Student: The target is a BNR/Asp-box repeat protein from Bacteroidales: MPQLVTCGSEFLRINAQKNSIEYSSNGGRTWHNRFCMSSVGTFRDLLVMGADLFAATSKGLYWSRNGGATWVTRYNNSAVGEFQTLATDGAVLLAGTSKGLFASRNQGMTWERRR

The starting antibody Fv, numbered sequentially along each chain, is: VH: EVQLVQSGPELKKPGASVKVSCKASGYTFTHSYINWVRQAPGQGLEWMGWIRVANGEPTYADDFKGRFVFSLDTSVSTAYLQISSLKAEDTAVYYCERSGPTSNWGQGTLVTVSS VL: DIQVTQSPSSLSASVGDRVTITCITSTDIEFALNWYQQKPGKVPKLLISGADKLQPGVPSRFSGSGSGTDFTLTISSLQPEDVATYYCLQLYSEFDTFGQGTKVEIK

Tutor: Every structure and binding effect we discuss is predicted by computer, not measured in a laboratory.

Student: Does heavy G100L + light G50L + light L91K make this a better binder?

Tutor: No, a far worse one is predicted. Originally, heavy Gly100 grazes target Arg65 and Asn66, light Gly50 grazes target Thr70, and the light Leu91 backbone hydrogen-bonds to target Arg65. The mutant cannot be placed reliably. Crowding by the leucines or repulsion between lysine and arginine may contribute.

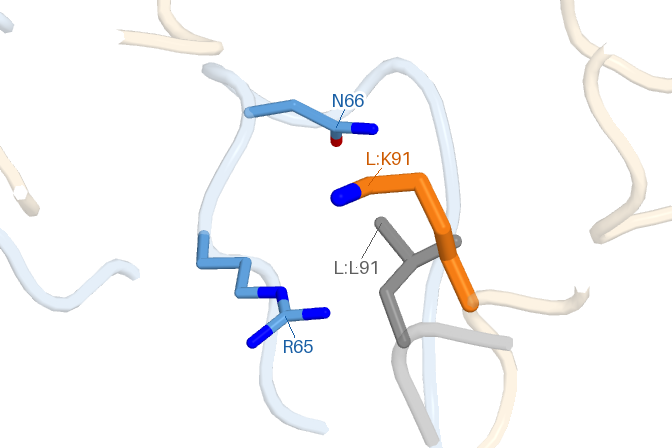
Light L91K is shown with target Arg65 and Asn66, with the old side chain gray, the new one orange and target residues blue. Here and below, any dashes link polar atoms that lie close in one sampled model; some don't hold up in repeat predictions, and the text doesn't count them.

Student: How would you classify the effect of heavy Y33L + light E30S + light Y92F on binding?

Tutor: Greatly decreased, in the prediction. Heavy Tyr33 starts against target Ala51, Asp52 and Arg65, hydrogen-bonding to the aspartate. Light Glu30 hydrogen-bonds to target Thr73, and light Tyr92 rests on target Val72. No convincing complex remains, perhaps because polar contacts are lost, though no single mutation can be blamed.

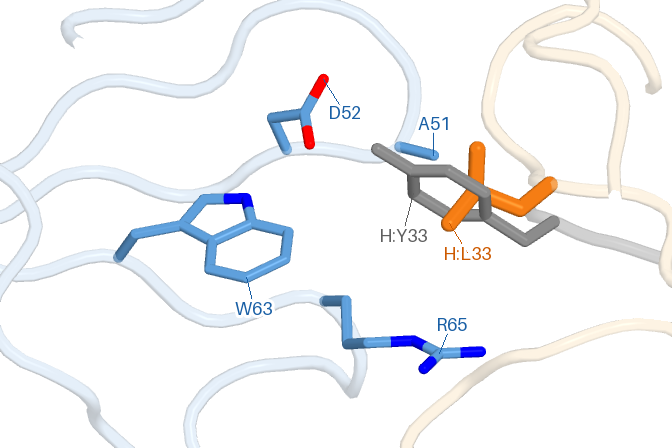
Heavy Y33L is shown with target Ala51, Asp52, Trp63 and Arg65.

Student: Rate light F31P: helps, hurts, or neutral?

Tutor: It hurts predicted binding. Proline keeps phenylalanine's contact with target Met37, but light Ser93 loses its backbone bond to target Arg65, and heavy Thr28 and His31 stop packing against target Gly8. New contacts with target Met49 and Thr70 apparently don't compensate.

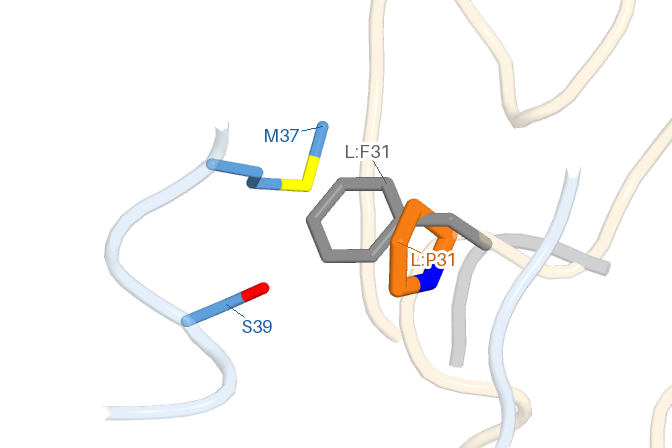
Light F31P is shown with target Met37 and Ser39.

Student: Is the light E30L mutant a stronger binder?

Tutor: No, it is predicted to be much weaker, with no dependable binding position. Glutamate lies against target Thr73 and hydrogen-bonds to both its backbone and side chain. Leucine's nonpolar side chain can form neither bond.

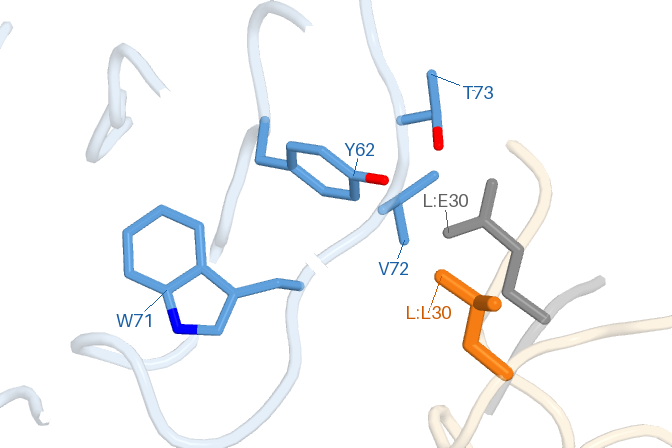
Light E30L is shown with target Tyr62, Trp71, Val72 and Thr73.

Student: Does light E30G make a better binder?

Tutor: No, the prediction is far worse, again without a reliable complex. Glycine removes the side chain that holds target Thr73, suggesting that lost hydrogen bonds matter here more than leucine's shape.

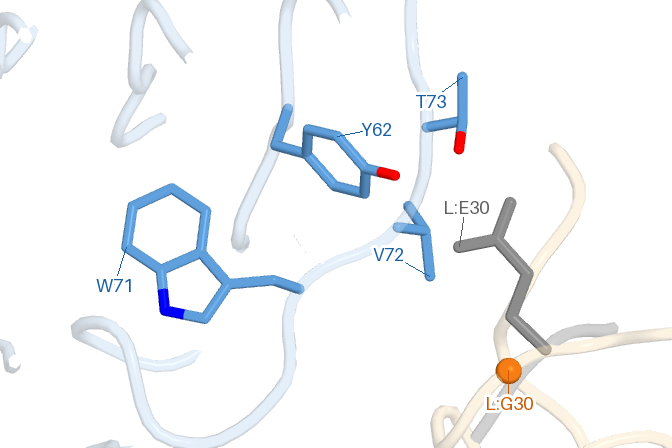
Light E30G is shown with target Tyr62, Trp71, Val72 and Thr73.

Student: With light A32G + light L91R, is binding increased, decreased, or unchanged?

Tutor: Sharply decreased, as modelled. Light Gly32 still grazes target Val72 but loses alanine's faint contact with target Thr70. Light Arg91 keeps the backbone bond to target Arg65 and now presses against that residue, bringing positive charges together. Repulsion is plausible, though the mutations aren't separated.

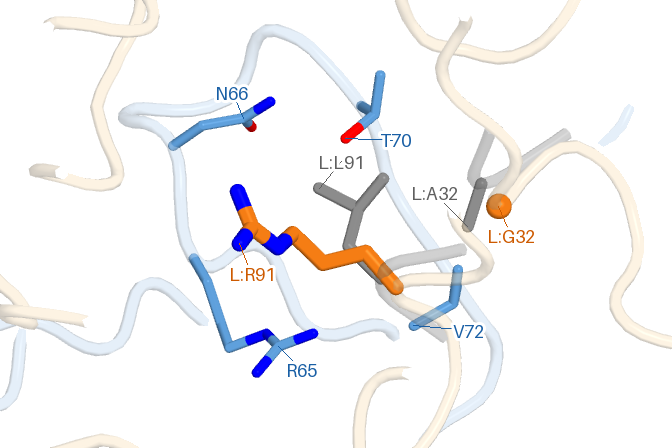
Light A32G + light L91R is shown with target Arg65, Asn66, Thr70 and Val72.

Student: How do you rate light G50E?

Tutor: It hurts badly in the prediction. Glycine only brushes target Thr70, yet glutamate leaves no trustworthy docking. There may be little room here for a larger side chain.

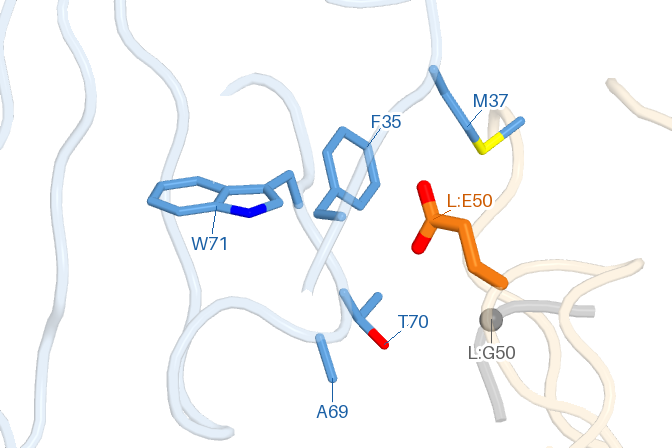
Light G50E is shown with target Phe35, Met37 and Thr70.

Student: Is light F31N a stronger binder?

Tutor: No, it is computed to be weaker. Asparagine still touches target Met37, while heavy Thr28 loses its packing against target Gly8. A ring may suit methionine better than a small amide, but the contacts don't settle this.

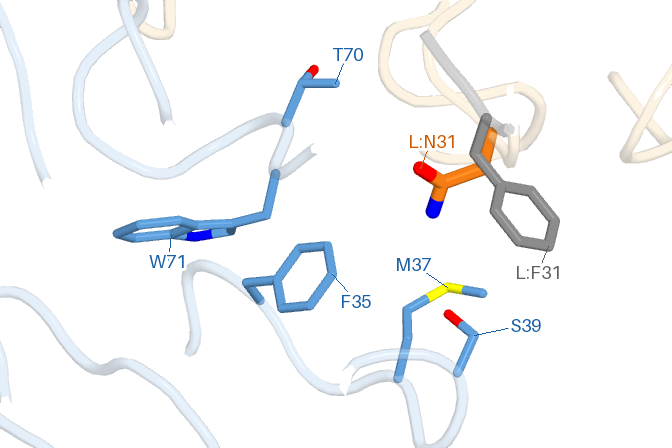
Light F31N is shown with target Phe35, Met37 and Ser39.

Student: Does heavy Y33H + light F31H + light Y92F improve the binder?

Tutor: Yes, it is predicted to, and it replaces the starting sequence as the working design. Heavy His33 retains the hydrogen bond to target Asp52 and packing against target Ala51 and Arg65, and adds a bond to that alanine's backbone. Light His31 and Phe92 keep rings against target Met37 and Val72, respectively. The added bond may help, although light Leu91 loses its bond to target Arg65, and credit belongs to the combination.

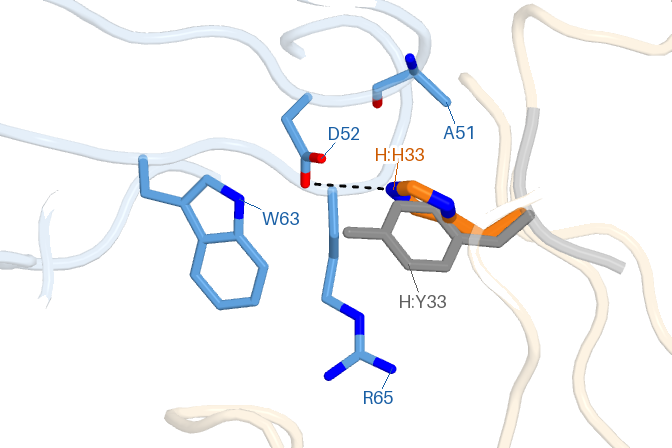
Heavy Y33H is shown with target Ala51, Asp52, Trp63 and Arg65.

Student: How would you classify the effect of heavy T28L?

Tutor: Predicted binding is about unchanged, so threonine stays. Both side chains lie against target Gly8, and the extra hydrocarbon finds no new partner.

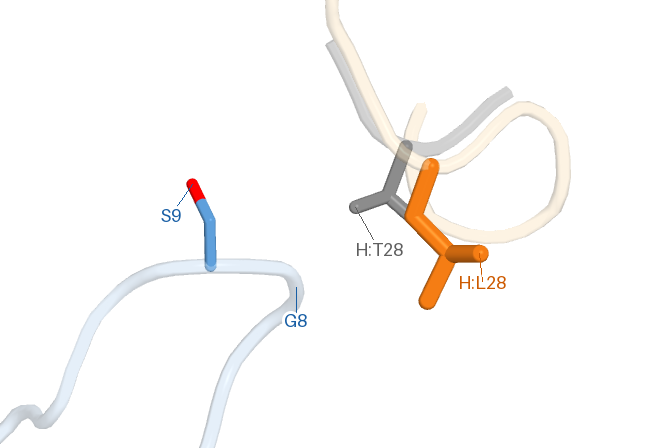
Heavy T28L is shown with target Gly8 and Ser9.

Student: Rate heavy P101K + light E30D: helps, hurts, or neutral?

Tutor: It hurts severely, with no credible complex predicted. Heavy Pro101 sits against target Arg34, which might repel lysine. At light position 30, aspartate keeps glutamate's charge but may be too short to bond with target Thr73. Either could be responsible.

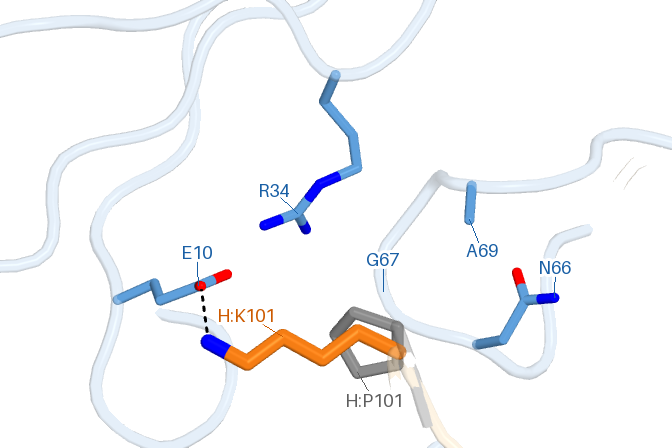
Heavy P101K is shown with target Glu10, Arg34 and Asn66.

Student: Is the light D96N mutant a stronger binder?

Tutor: Yes, stronger by prediction, and it becomes the working design. A salt bridge to target Arg65 gives way to a hydrogen bond. Light Leu91 regains its backbone bond to that arginine, while heavy Thr28 slips off target Gly8. The neutral amide may allow a better arrangement of bonds around the arginine.

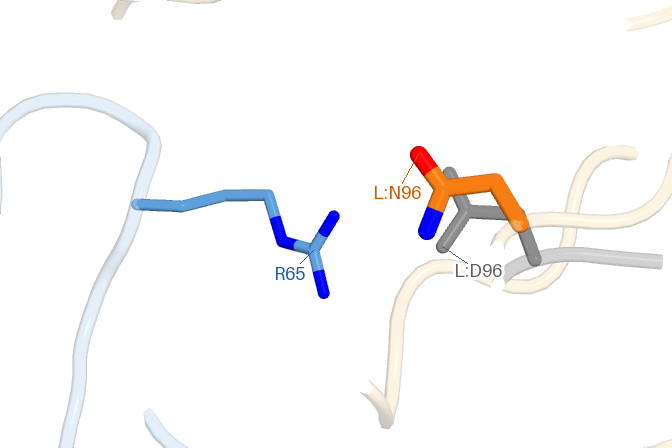
Light D96N is shown with target Arg65.

Student: Does heavy H31S + light L91I make a better binder?

Tutor: Yes, in the prediction, so both join the working design. Heavy Ser31 trades histidine's hydrogen bond and packing at target Gly8 for contact with target Cys7, and heavy Thr28 returns to that glycine. Light Ile91 keeps the backbone bond to target Arg65 but shifts its packing from there to target Thr70. Either change in shape could improve the fit.

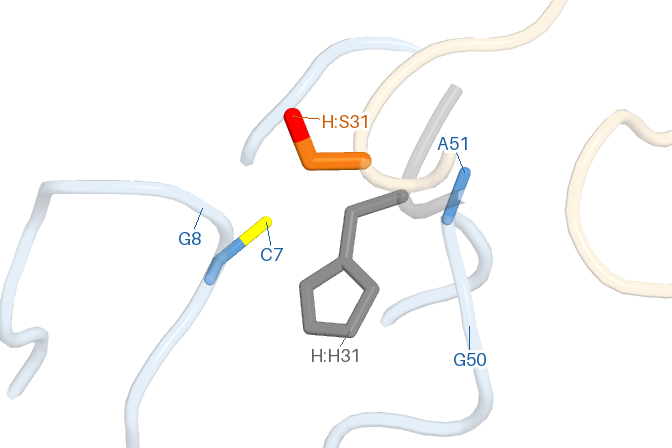
Heavy H31S is shown with target Cys7, Gly8, Gly50 and Ala51.

Student: Classify light H31Y + light A32P + light G50D: is binding increased, decreased, or unchanged?

Tutor: Decreased, as computed. Light Tyr31 keeps target Met37, adds target Phe35 and Thr70, and bonds to the target Trp71 backbone. Previously faint contacts tighten: light Pro32 meets target Thr70 and Val72, and light Asp50 hydrogen-bonds to that threonine. However, light Glu30 loses its bond to the target Thr73 backbone, and heavy Trp50 leaves target Arg65. Those losses may outweigh the gains.

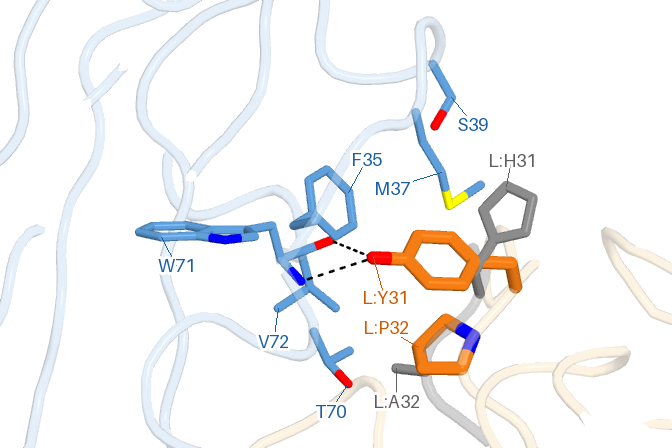
Light H31Y + light A32P is shown with target Phe35, Met37, Thr70, Trp71 and Val72.

Student: How do you rate heavy E57R + heavy P101L + light E30Y?

Tutor: It hurts predicted binding greatly, leaving no reliable placement. Beforehand, heavy Glu57 skims target Gln107, heavy Pro101 meets target Arg34, and light Glu30 holds target Thr73. Losing light Glu30 is a likely contributor, given its earlier single mutations.

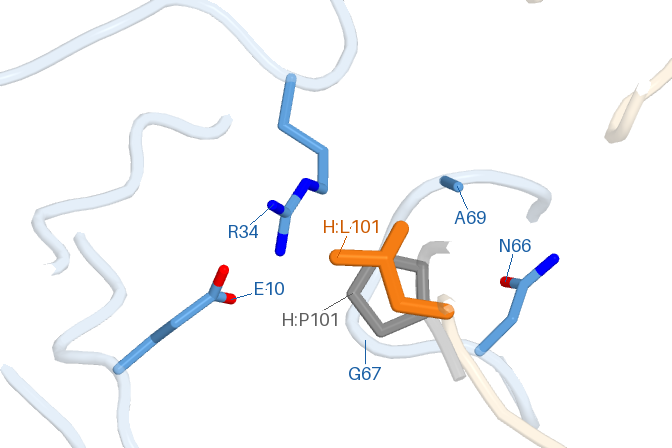
Heavy P101L is shown with target Glu10, Arg34 and Asn66.

Student: Is heavy S99T + light E94D a stronger binder?

Tutor: No, it is expected to bind about as well, so neither mutation is kept. Light Asp94 preserves the salt bridge to target Arg74, suggesting either acid serves. Heavy Thr99 rests against target Asn66, which serine only grazes, and heavy Pro101 picks up target Gly67, without evident benefit.

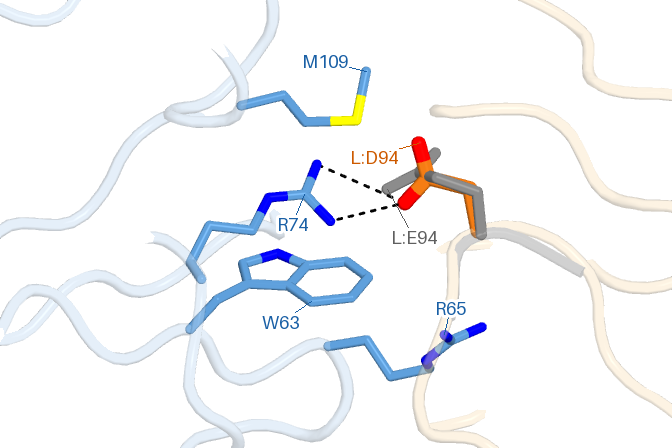
Light E94D is shown with target Trp63, Arg65 and Arg74.

Student: Does heavy T28K + heavy S31D + light E94F make a better binder?

Tutor: No, a far worse one, as modelled. Heavy Lys28 loses target Gly8 and finds no stable partner, while heavy Asp31 meets that glycine instead of target Cys7. Light Phe94 lies against target Trp63, Arg74 and Gln107 but cannot form the salt bridge, which may explain part of the decline.

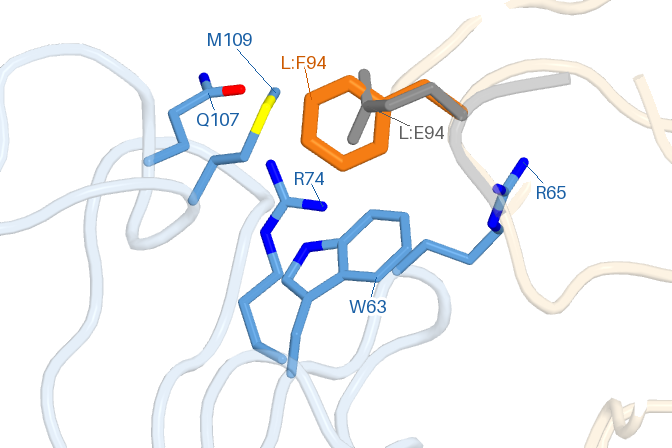
Light E94F is shown with target Trp63, Arg74 and Gln107.

Student: Which design is best overall?

Tutor: The working design carrying heavy H31S + Y33H and light F31H + L91I + Y92F + D96N. It is predicted to be far better than the start, with a confidently modelled interface: VH: EVQLVQSGPELKKPGASVKVSCKASGYTFTSSHINWVRQAPGQGLEWMGWIRVANGEPTYADDFKGRFVFSLDTSVSTAYLQISSLKAEDTAVYYCERSGPTSNWGQGTLVTVSS VL: DIQVTQSPSSLSASVGDRVTITCITSTDIEHALNWYQQKPGKVPKLLISGADKLQPGVPSRFSGSGSGTDFTLTISSLQPEDVATYYCLQIFSEFNTFGQGTKVEIK

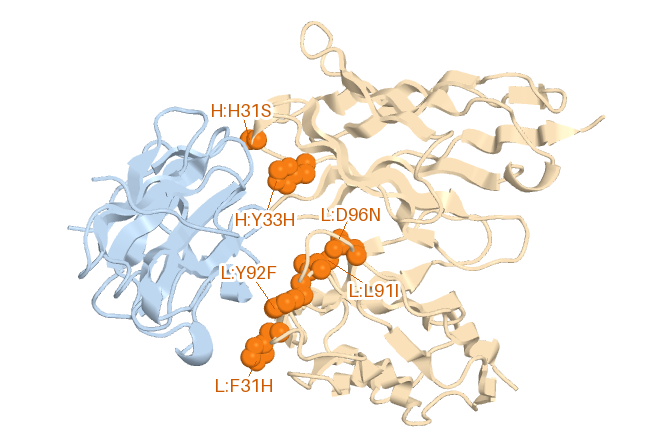
The whole final complex is shown with the target pale blue, the binder pale orange and side chains differing from the start as orange spheres.

Student: What does this target want from a binder?

Tutor: The predictions favor well-placed polar partners: light Glu30 for target Thr73, an acid at light 94 for target Arg74, and heavy His33 and Arg52 for target Asp52. Around target Arg65, they favor neutral light Asn96, alongside backbone bonds from light Ile91 and Ser93 and packing from heavy Trp50.

The favored design also sets rings at light 31 and 92 against target Met37 and Val72, small heavy Ser31 against target Cys7, and heavy Pro101 against target Arg34, though much of that evidence comes from combined mutations.

The predictions argue against replacing light Glu30, putting proline or asparagine at light 31, or putting glutamate at light 50. More tentatively, they discourage positive charges at light 91 and heavy 101, and extra packing that costs an existing hydrogen bond or salt bridge at target Thr73 or Arg74.